# Antibody Fv changes against a bacterial integrase DNA-binding domain-containing protein

Target sequence: MLLQVARTTKPLTNIEVKQAKPKAKEFNLSDGDGLSLKVKPNSSKLWFFNYYRPHSKKRANLSFGSFPEIPLAQARSKRLDARGF

Starting Fv, numbered sequentially along each chain: VH: EVQLVESGGDLVKPGGSLKLSCAASGFTFSKRWMSWVRQTPDKRLEWVATISRLSTLIYYPDSVKGRFTISRDNAKNTLYLQMSSLKSEDSAMYYCARIKYRGFYPFDYWGQGTLVTVSA VL: DIVMTQSPSSLTVTAGEKVTMSCTSSQSLYSSDQDDELLTWYQQKPGQPPKVLIYWADIRDSGVPDRFTGSGSGTDFTLTISSVQAEDLAVYYCQNNNIYRITFGGGTKLELK

Predicted complex (target, then binder):
């Protein structure tokens, strides 16, 4: 019998986004499929979409704005828009 | 062949309104970000508006914000620019432009333009 | 806004000459989010709309002849035409390609003797 250790990135919840606390260094919370929330030490929460640049191995980011001005559902809509490339 | 055909340019009085259209063909319009860019009589180029493929990301310079509205109808392969409160400095050739992939990429195809003249 | 300044405003050269033209920005065009320089060069021939030559400072768009080269970083950028040909008669524009505040330079007009 093999023990399986499965780790899946679950989508964020509205509670997780709202209650995320700043740390000494900035960090990201992933919603999957390129969308993440960057939490800065000053408590700012910024939505970013990470994507591969066409014709290159480099990754890049597109800002969708700040939480709470842009709630999770709207950020996901912007991800759908930006991914349809 | 890629084509962008602008229409709706006209002579209007200051304070007037005008709606420009851009008919797109030869590519999958619903997968491309689109922009309006204008060229003034002295040949300077000015960016006017950008819209993402599903209209959830829209950007304007301060000079037109609140007066102009970019929109698109993906079922009709058409880009629009609704202009209001027109000023003499809005007189220009208005180009419909396609973005190569998504934001931060160049305008990789431009139409022939439609002329807007704002004059008393 | 980021002011884009092009120099010279016009150039007159003989076919076969090497041409350089300059574009400077009031702020750095390096984007850490894109990890690149957000500078684009366009060519506008008489009676035609602009056409992209070079984007992100040094990437030649597909179909653009090898004689066109972009270089530079930060606030200082150069477009070079290694051997000017008759069909290169045009106005050349640089563009800050920051999607939040796109701005263009005033253009450099290339004329042939």
């Amino acid at each position: 019998m093999l023990l399986q250790v499965a780790r899946t990135t679950k989508p964020l919840t509205n509670i997780e986004v709202k209650q995320a606390k700043p740390k000494a260094k900035e960090f990201n919370l992933s919603d999957g499929d390129g969308l993440s929330l960057k939490v800065k030490p000053n408590s700012s929460k910024l939505w970013f979409f990470n994507y591969y640049r066409p014709h290159s191995k480099k990754r890049a980011n597109l800002s969708f704005g700040s939480f709470p001005e842009i709630p999770l559902a709207q950020a996901r809509s912007k991800r759908l828009d930006a991914r349809g490339f | 062949e890629v084509q962008l055909v602008e229409s709706g340019g006209d002579l209007v009085k200051p304070g007037g309104s005008l709606k420009l259209s851009c008919a797109a063909s030869g590519f999958t319009f619903s997968k491309r970000w689109m922009s309006w860019v204008r060229q003034t009589p002295d040949k300077r180029l000015e960016w006017v508006a950008t819209i993402s493929r599903l209209s959830t990301l829209i950007y304007y310079p301060d000079s037109v914000k609140g007066r102009f509205t970019i929109s698109r109808d993906n079922a009709k392969n058409t880009l629009y620019l609704q202009m209001s409160s027109l000023k003499s400095e809005d007189s220009a050739m208005y180009y419909c432009a396609r973005i190569k992939y998504r934001g931060f990429y160049p305008f990789d195809y431009w139409g022939q333009g439609t002329l807007v003249t704002v004059s008393a | 806004d980021i002011v884009m300044t092009q120099s010279p405003s016009s150039l007159t050269v003989t076919a076969g000459e090497k041409v350089t033209m300059s574009c400077t920005s009031s702020q750095s065009l390096y984007s850490s989010d894109q990890d690149d320089e957000l500078l684009t060069w366009y060519q506008q021939k008489p009676g035609q709309p602009p056409k992209v030559l070079i984007y992100w400072a040094d990437i030649r768009d597909s179909g653009v002849p090898d004689r066109f080269t972009g270089s530079g970083s930060g606030t200082d950028f150069t477009l070079t035409i290694s051997s000017v040909q008759a069909e290169d008669l045009a106005v050349y524009y640089c563009q800050n390609n920051n999607i939040y505040r796109i701005t263009f330079g005033g253009g450099t007009k290339l004329e042939l003797k």

All structures and binding outcomes here were computed predictions, and none was checked by experiment.

## Step 1: heavy-chain R102N

Heavy-chain Arg102, in CDR-H3, lay against target Tyr51 and Phe85 and hydrogen-bonded to the Ala82 backbone. Under R102N, predicted affinity moved upward, and the change was kept. The asparagine hydrogen-bonded to target Tyr51, suggesting that a short polar side chain suited this spot better than a long charged one.

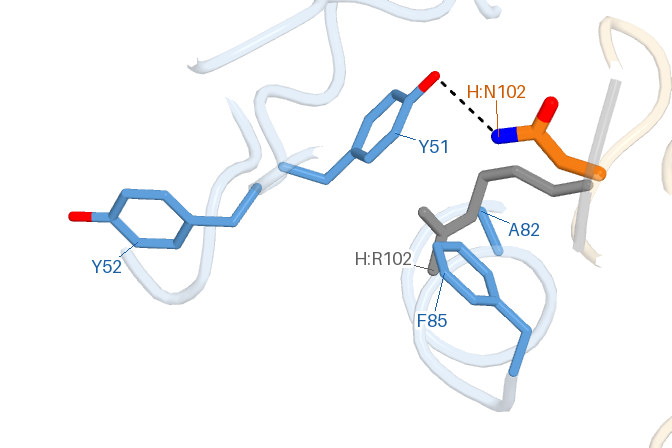
Heavy-chain R102N, with the old side chain gray, the new one orange, and target Tyr51, Tyr52, Ala82 and Phe85 blue. Dashes in these pictures mark polar contacts in a single prediction; the discussion ignores those that don't recur across predictions.

## Step 2: heavy-chain L54V

Heavy-chain Leu54, in CDR-H2, rested on target Leu80 and Asp81, its backbone bonding to the latter. Due to L54V, the modelled interaction was undermined, so leucine stayed. Valine held on to Asp81 but was apparently too short to reach Leu80. Heavy-chain Ser55 lost its backbone bond to Asp81, although heavy-chain Arg53 gained a salt bridge there.

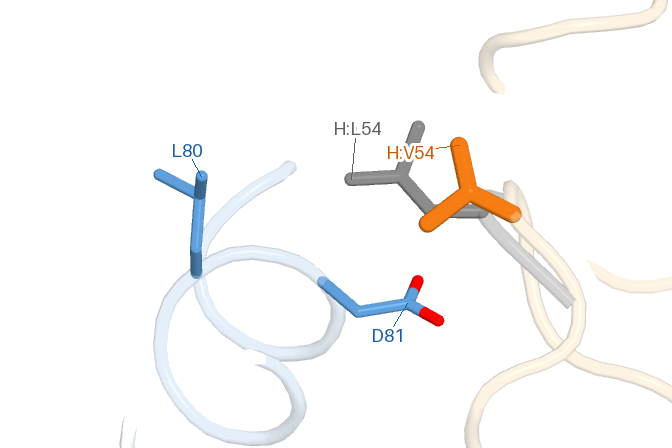
Heavy-chain L54V beside target Leu80 and Asp81.

## Step 3: heavy-chain S52D and L54I

Heavy-chain Ser52, also in CDR-H2, hydrogen-bonded to target Asp81, while Leu54 touched target Leu80 and Asp81. The S52D/L54I variant showed greatly reduced predicted binding and was dropped. It could not be placed reliably on the target. Repulsion between the new aspartate and Asp81 was a plausible cause, though neither change was tried alone.

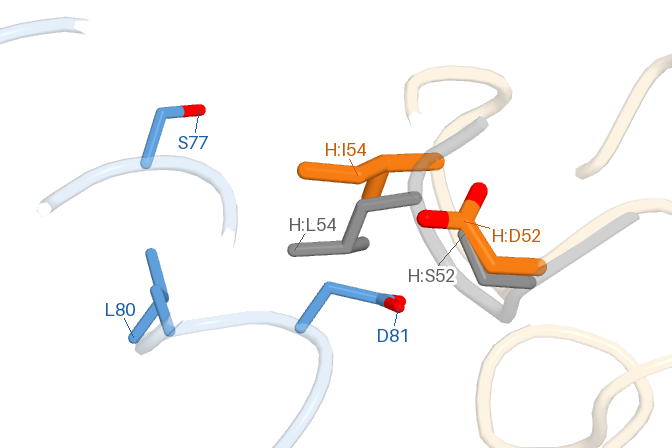
Heavy-chain S52D and L54I with target Ser77, Leu80 and Asp81.

## Step 4: heavy-chain L54G

This change removed the leucine side chain that covered target Leu80 and Asp81. Under L54G, computed affinity fell, and leucine again stayed. Glycine kept only the backbone bond to Asp81, and new contacts elsewhere did not compensate. Together with the valine result, this suggested that hydrophobic reach to Leu80 mattered.

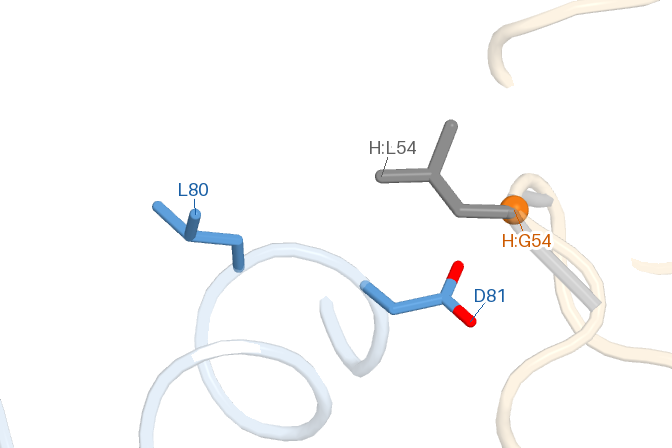
Heavy-chain L54G beside target Leu80 and Asp81.

## Step 5: light-chain Q34E

Light-chain Gln34, in CDR-L1, hydrogen-bonded through its side chain to target Tyr51 and the Asn61 backbone. Q34E weakened the predicted interaction and was discarded. Glutamate lay against target Arg53 and Ala60 without those bonds, and light-chain Asp33 let go of Asn61. The likely reason was that a carboxylate, unlike an amide, cannot donate hydrogen bonds.

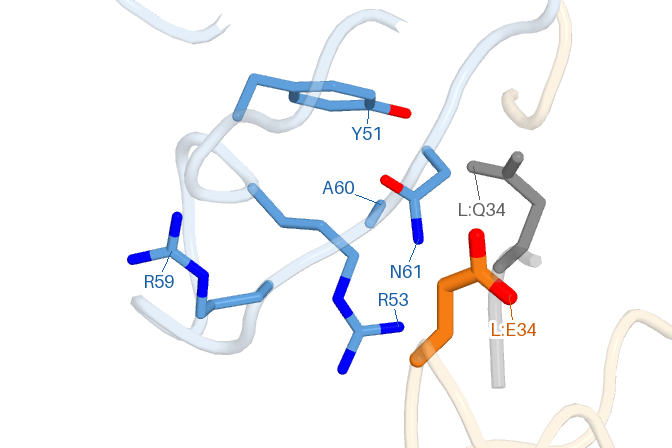
Light-chain Q34E with target Tyr51, Arg53, Ala60 and Asn61.

## Step 6: heavy-chain S52T and Y101S

Heavy-chain Ser52 bonded to target Asp81, while Tyr101 in CDR-H3 spanned target Pro54, His55 and Phe85, hydrogen-bonding to the histidine. The S52T/Y101S variant showed much poorer modelled binding and was set aside. Threonine preserved the Asp81 bond, but Ser101 only grazed Pro54 and Phe85. Losing the aromatic ring seemed the likelier cause, though the pairing left that open.

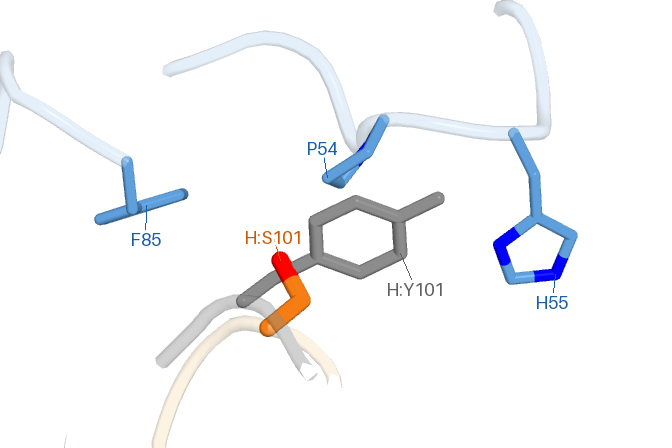
Heavy-chain Y101S with target Pro54, His55 and Phe85.

## Step 7: heavy-chain N102V and F104L

In CDR-H3, Asn102 bonded to target Tyr51 and Phe104 leaned on target Leu62. Under N102V and F104L, expected affinity moved downward, and neither was kept. Valine met Tyr51 and Phe85 without a hydrogen bond, leucine merely brushed Asn61 and Leu62, and light-chain Gln34 lost its Tyr51 bond. Either the missing polar contacts or the looser packing could have been responsible.

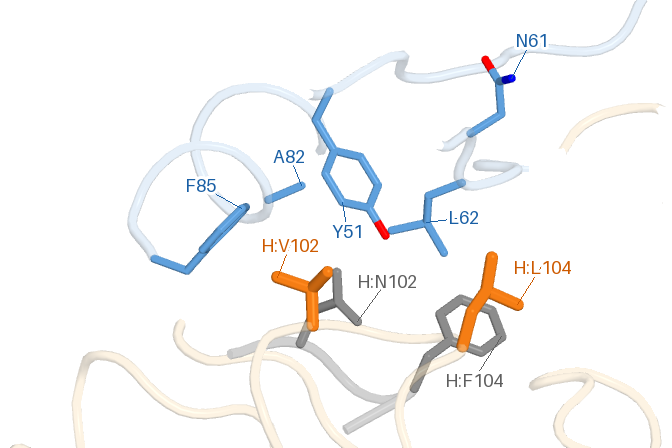
Heavy-chain N102V and F104L with target Tyr51, Asn61, Leu62 and Phe85.

## Step 8: heavy-chain Y105S and light-chain D35S

Heavy-chain Tyr105, in CDR-H3, only skimmed target Tyr51, Arg53 and Pro54. Light-chain Asp35, in CDR-L1, made a salt bridge with target Lys58 and a backbone bond to target Arg53. Due to Y105S and D35S, the predicted interaction was reinforced, and both joined R102N in the best design so far.

Ser105 had no lasting target contact, while Ser35 lay against Lys58 and hydrogen-bonded to the target's Arg59 backbone. Light-chain Asp36 and Trp56 gained packing on target Arg53 and Pro54, respectively. The smaller side chains may together have let the light chain settle closer.

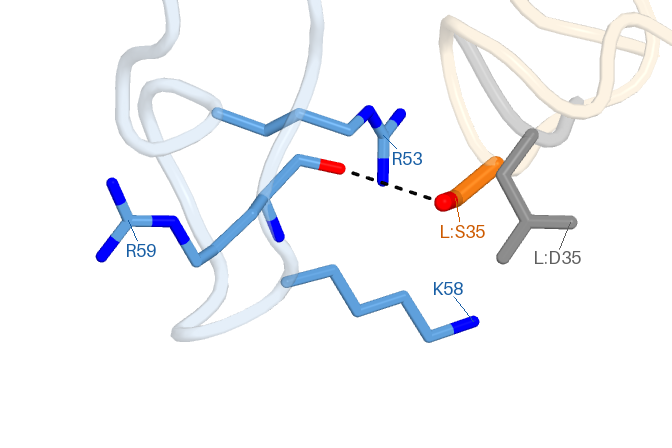
Light-chain D35S with target Arg53, Lys58 and Arg59.

## Step 9: heavy-chain T56I and N102Q

Heavy-chain Thr56, in CDR-H2, sat against target Lys78 and Asp81, its hydroxyl bonding to Asp81. Heavy-chain Asn102 bonded to target Tyr51 and by now touched Phe85. The T56I/N102Q variant showed sharply reduced computed binding and was dropped. Isoleucine added contact with target Ser77 and glutamine rested on Tyr51, but neither side chain hydrogen-bonded. Heavy-chain Ser55 and Tyr101 also lost bonds, suggesting that packing could not replace this polar network.

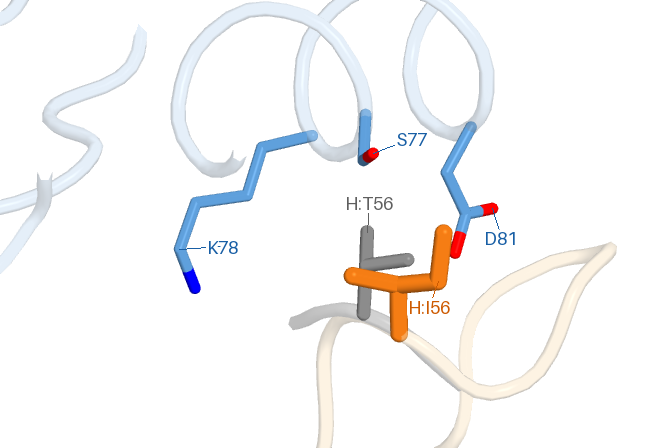
Heavy-chain T56I with target Ser77, Lys78 and Asp81.

## Step 10: light-chain I102V

Light-chain Ile102, in CDR-L3, had no persistent contact with the target. Under I102V, predicted affinity hardly moved, and isoleucine was retained. Valine also stayed out of contact, which probably explained the indifference, although heavy-chain Thr56 picked up target Ser77.

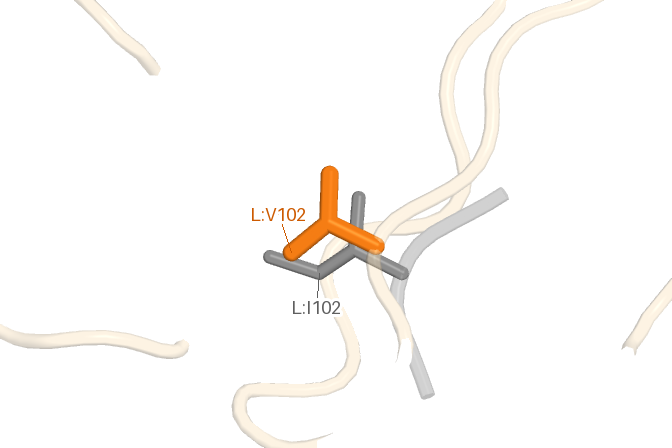
Light-chain I102V, with no target residue near enough to draw.

## Step 11: heavy-chain S52N and light-chain D33Y

Heavy-chain Ser52 bonded to target Asp81, and light-chain Asp33, in CDR-L1, paired backbone to backbone with target Asn61. Due to S52N and D33Y, the modelled interaction was severely undermined, and both were discarded. No dependable bound structure emerged. Either larger side chain might have crowded a close contact.

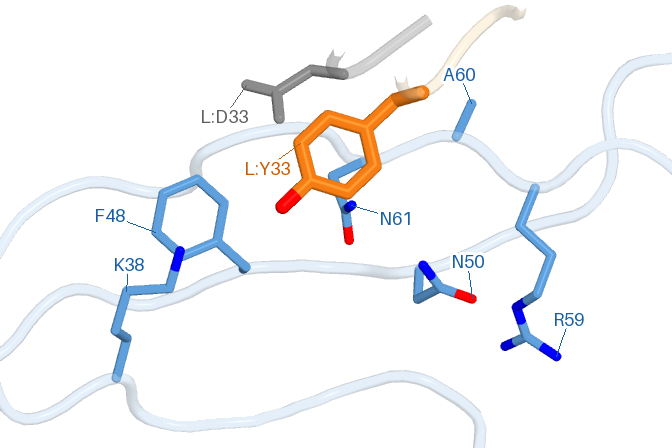
Light-chain D33Y, overlaid on the earlier design's pose, with target Phe48, Asn50, Arg59 and Asn61.

## Step 12: light-chain D33N and D36E

In CDR-L1, Asp33 paired with target Asn61 and Asp36 formed a salt bridge with target Arg53. The D33N/D36E variant showed reduced predicted binding and was not kept. Both new residues preserved the old contacts, and only the packing of light-chain Trp56 on target Pro54 disappeared, so the contacts explained little.

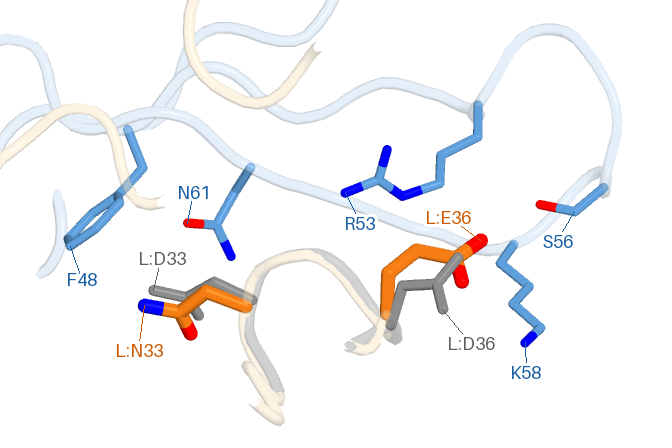
Light-chain D33N and D36E with target Arg53, Lys58 and Asn61.

## Step 13: heavy-chain S52P and Y101R

Heavy-chain Ser52 held target Asp81, and heavy-chain Tyr101 covered target Pro54, His55 and Phe85. Under S52P and Y101R, computed affinity fell steeply, and the pair was dropped. The binding geometry was uncertain. Proline lacks a hydroxyl and may have distorted CDR-H2, while arginine may have been a poor substitute for a ring.

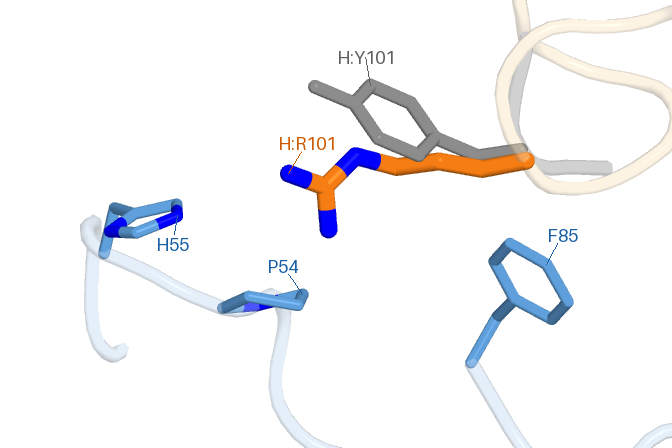
Heavy-chain Y101R with target Pro54, His55 and Phe85.

## Step 14: heavy-chain T56D and L57Y

In CDR-H2, Thr56 engaged target Lys78 and Asp81, and Leu57 nestled against target Phe64 and Lys78. T56D and L57Y greatly weakened the predicted interaction, and neither was carried forward. The complex had no trustworthy arrangement. An acid beside Asp81 may have been repelled, or tyrosine may have been too bulky.

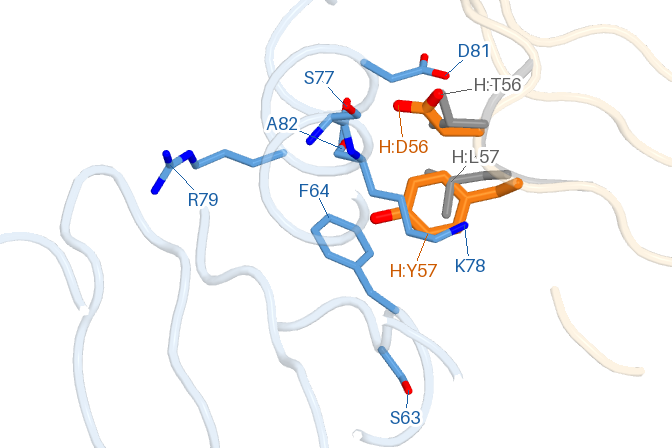
Heavy-chain T56D and L57Y, overlaid on the earlier design's pose, with target Phe64, Lys78 and Asp81.

## Step 15: heavy-chain G103F and light-chain N97D

Neither heavy-chain Gly103, in CDR-H3, nor light-chain Asn97, in CDR-L3, touched the target consistently. The G103F/N97D variant showed improved predicted binding and became the best design so far.

Phe103 packed against target Tyr51 and Leu62, while Asp97 remained out of contact. The heavy-chain Phe104 backbone gained a bond to target Arg53, and light-chain Asp36 to target His55, whereas heavy-chain Tyr101 and Asn102 lost their hydrogen bonds. The new ring plausibly covered unused hydrophobic surface, though an indirect contribution from N97D could not be excluded.

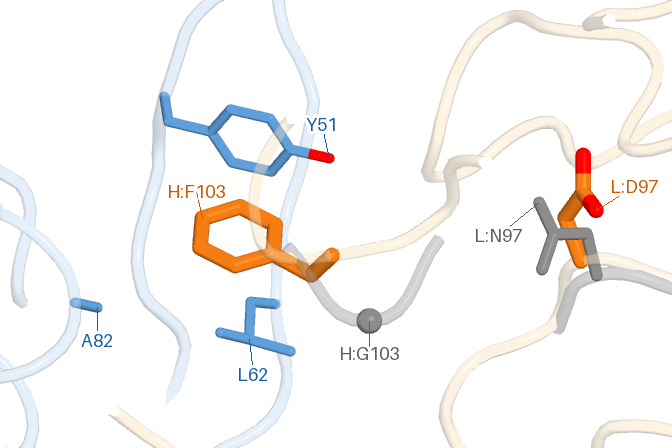
Heavy-chain G103F and light-chain N97D with target Tyr51, Leu62 and Ala82.

## Step 16: heavy-chain S52V and Y101L

Heavy-chain Ser52 still bonded to target Asp81, while heavy-chain Tyr101 now touched only target Pro54. Due to S52V and Y101L, the computed interaction was badly undermined, and both were discarded. No reliable placement was found. Valine's inability to hydrogen-bond through its side chain offered one explanation, and the missing ring another.

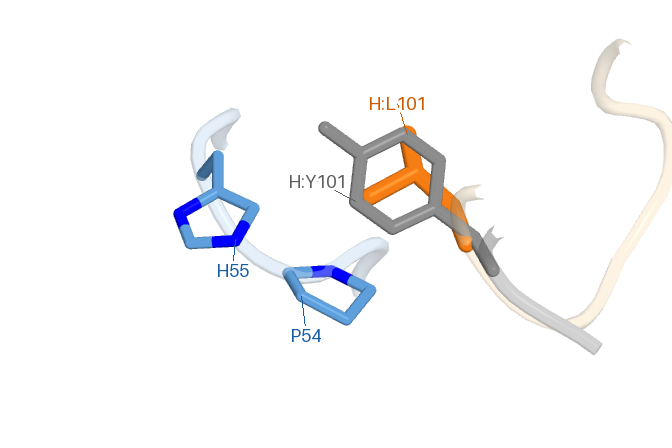
Heavy-chain Y101L with target Pro54 and His55.

## Step 17: heavy-chain R53K and light-chain Y100Q

Heavy-chain Arg53, in CDR-H2, bonded to the backbone of target Leu80 and Asp81 and touched Gly84. Light-chain Tyr100, in CDR-L3, lay on target Leu62 and Ser63 and bonded to the Ser63 backbone. The R53K/Y100Q variant showed far weaker predicted binding and was dropped.

Lysine traded the Leu80 bond for one to the target's Arg83 backbone, glutamine made no stable contact, and heavy-chain Trp33 lost Leu62. Uncovering Leu62 and losing arginine's broad hydrogen-bonding group may both have contributed.

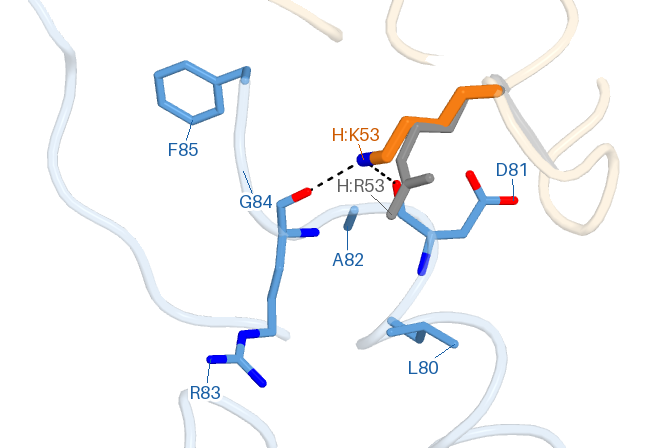
Heavy-chain R53K with target Leu80, Asp81, Arg83 and Gly84.

## Final design: heavy-chain R102N, G103F and Y105S with light-chain D35S and N97D

The design from step 15 was the best overall. Its interface was modelled with confidence, and its predicted binding was far better than that of the starting Fv.

Final sequences: VH: EVQLVESGGDLVKPGGSLKLSCAASGFTFSKRWMSWVRQTPDKRLEWVATISRLSTLIYYPDSVKGRFTISRDNAKNTLYLQMSSLKSEDSAMYYCARIKYNFFSPFDYWGQGTLVTVSA VL: DIVMTQSPSSLTVTAGEKVTMSCTSSQSLYSSDQSDELLTWYQQKPGQPPKVLIYWADIRDSGVPDRFTGSGSGTDFTLTISSVQAEDLAVYYCQNDNIYRITFGGGTKLELK

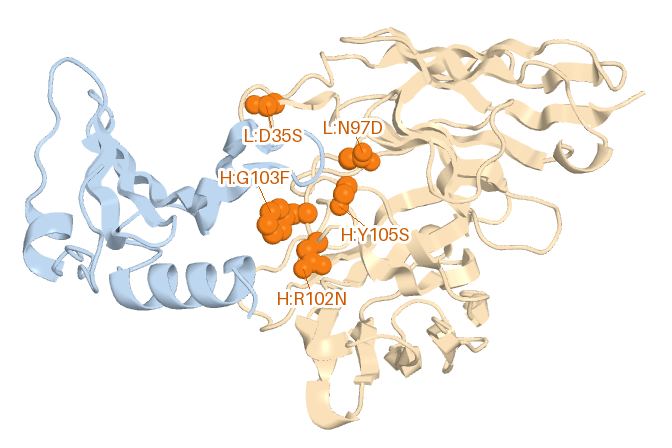
The final complex, with the target pale blue, the binder pale orange, and side chains that differ from the start as orange spheres.

## What the predictions favored

At the target helix, the predictions favored a heavy-chain CDR-H2 that surrounded Asp81 with hydrogen bonds, from its backbone and from the small hydroxyl side chains of Ser52 and Thr56. In the same loop, Arg53 bonded to the target backbone, Leu54 reached target Leu80, and Leu57 met target Phe64 and Lys78. Every variant that replaced Ser52 fared far worse, although each carried a second change.

Around target Tyr51, Pro54 and Leu62, they favored aromatic rings: heavy-chain Trp33, Tyr101, Phe103 and Phe104, and light-chain Trp56 and Tyr100. Small polar residues suited heavy-chain positions 102 and 105. Along the target's strands, the preferred light-chain CDR-L1 had Asp33 pairing with the Asn61 backbone, an amide at 34, serine at 35, and Asp36 opposite target Arg53.

The predictions argued against shortening heavy-chain Leu54 or making light-chain Gln34 acidic. Less directly, the paired changes warned against placing acids beside target Asp81, removing the hydroxyls that bonded to it, or giving up rings that were well seated on the target.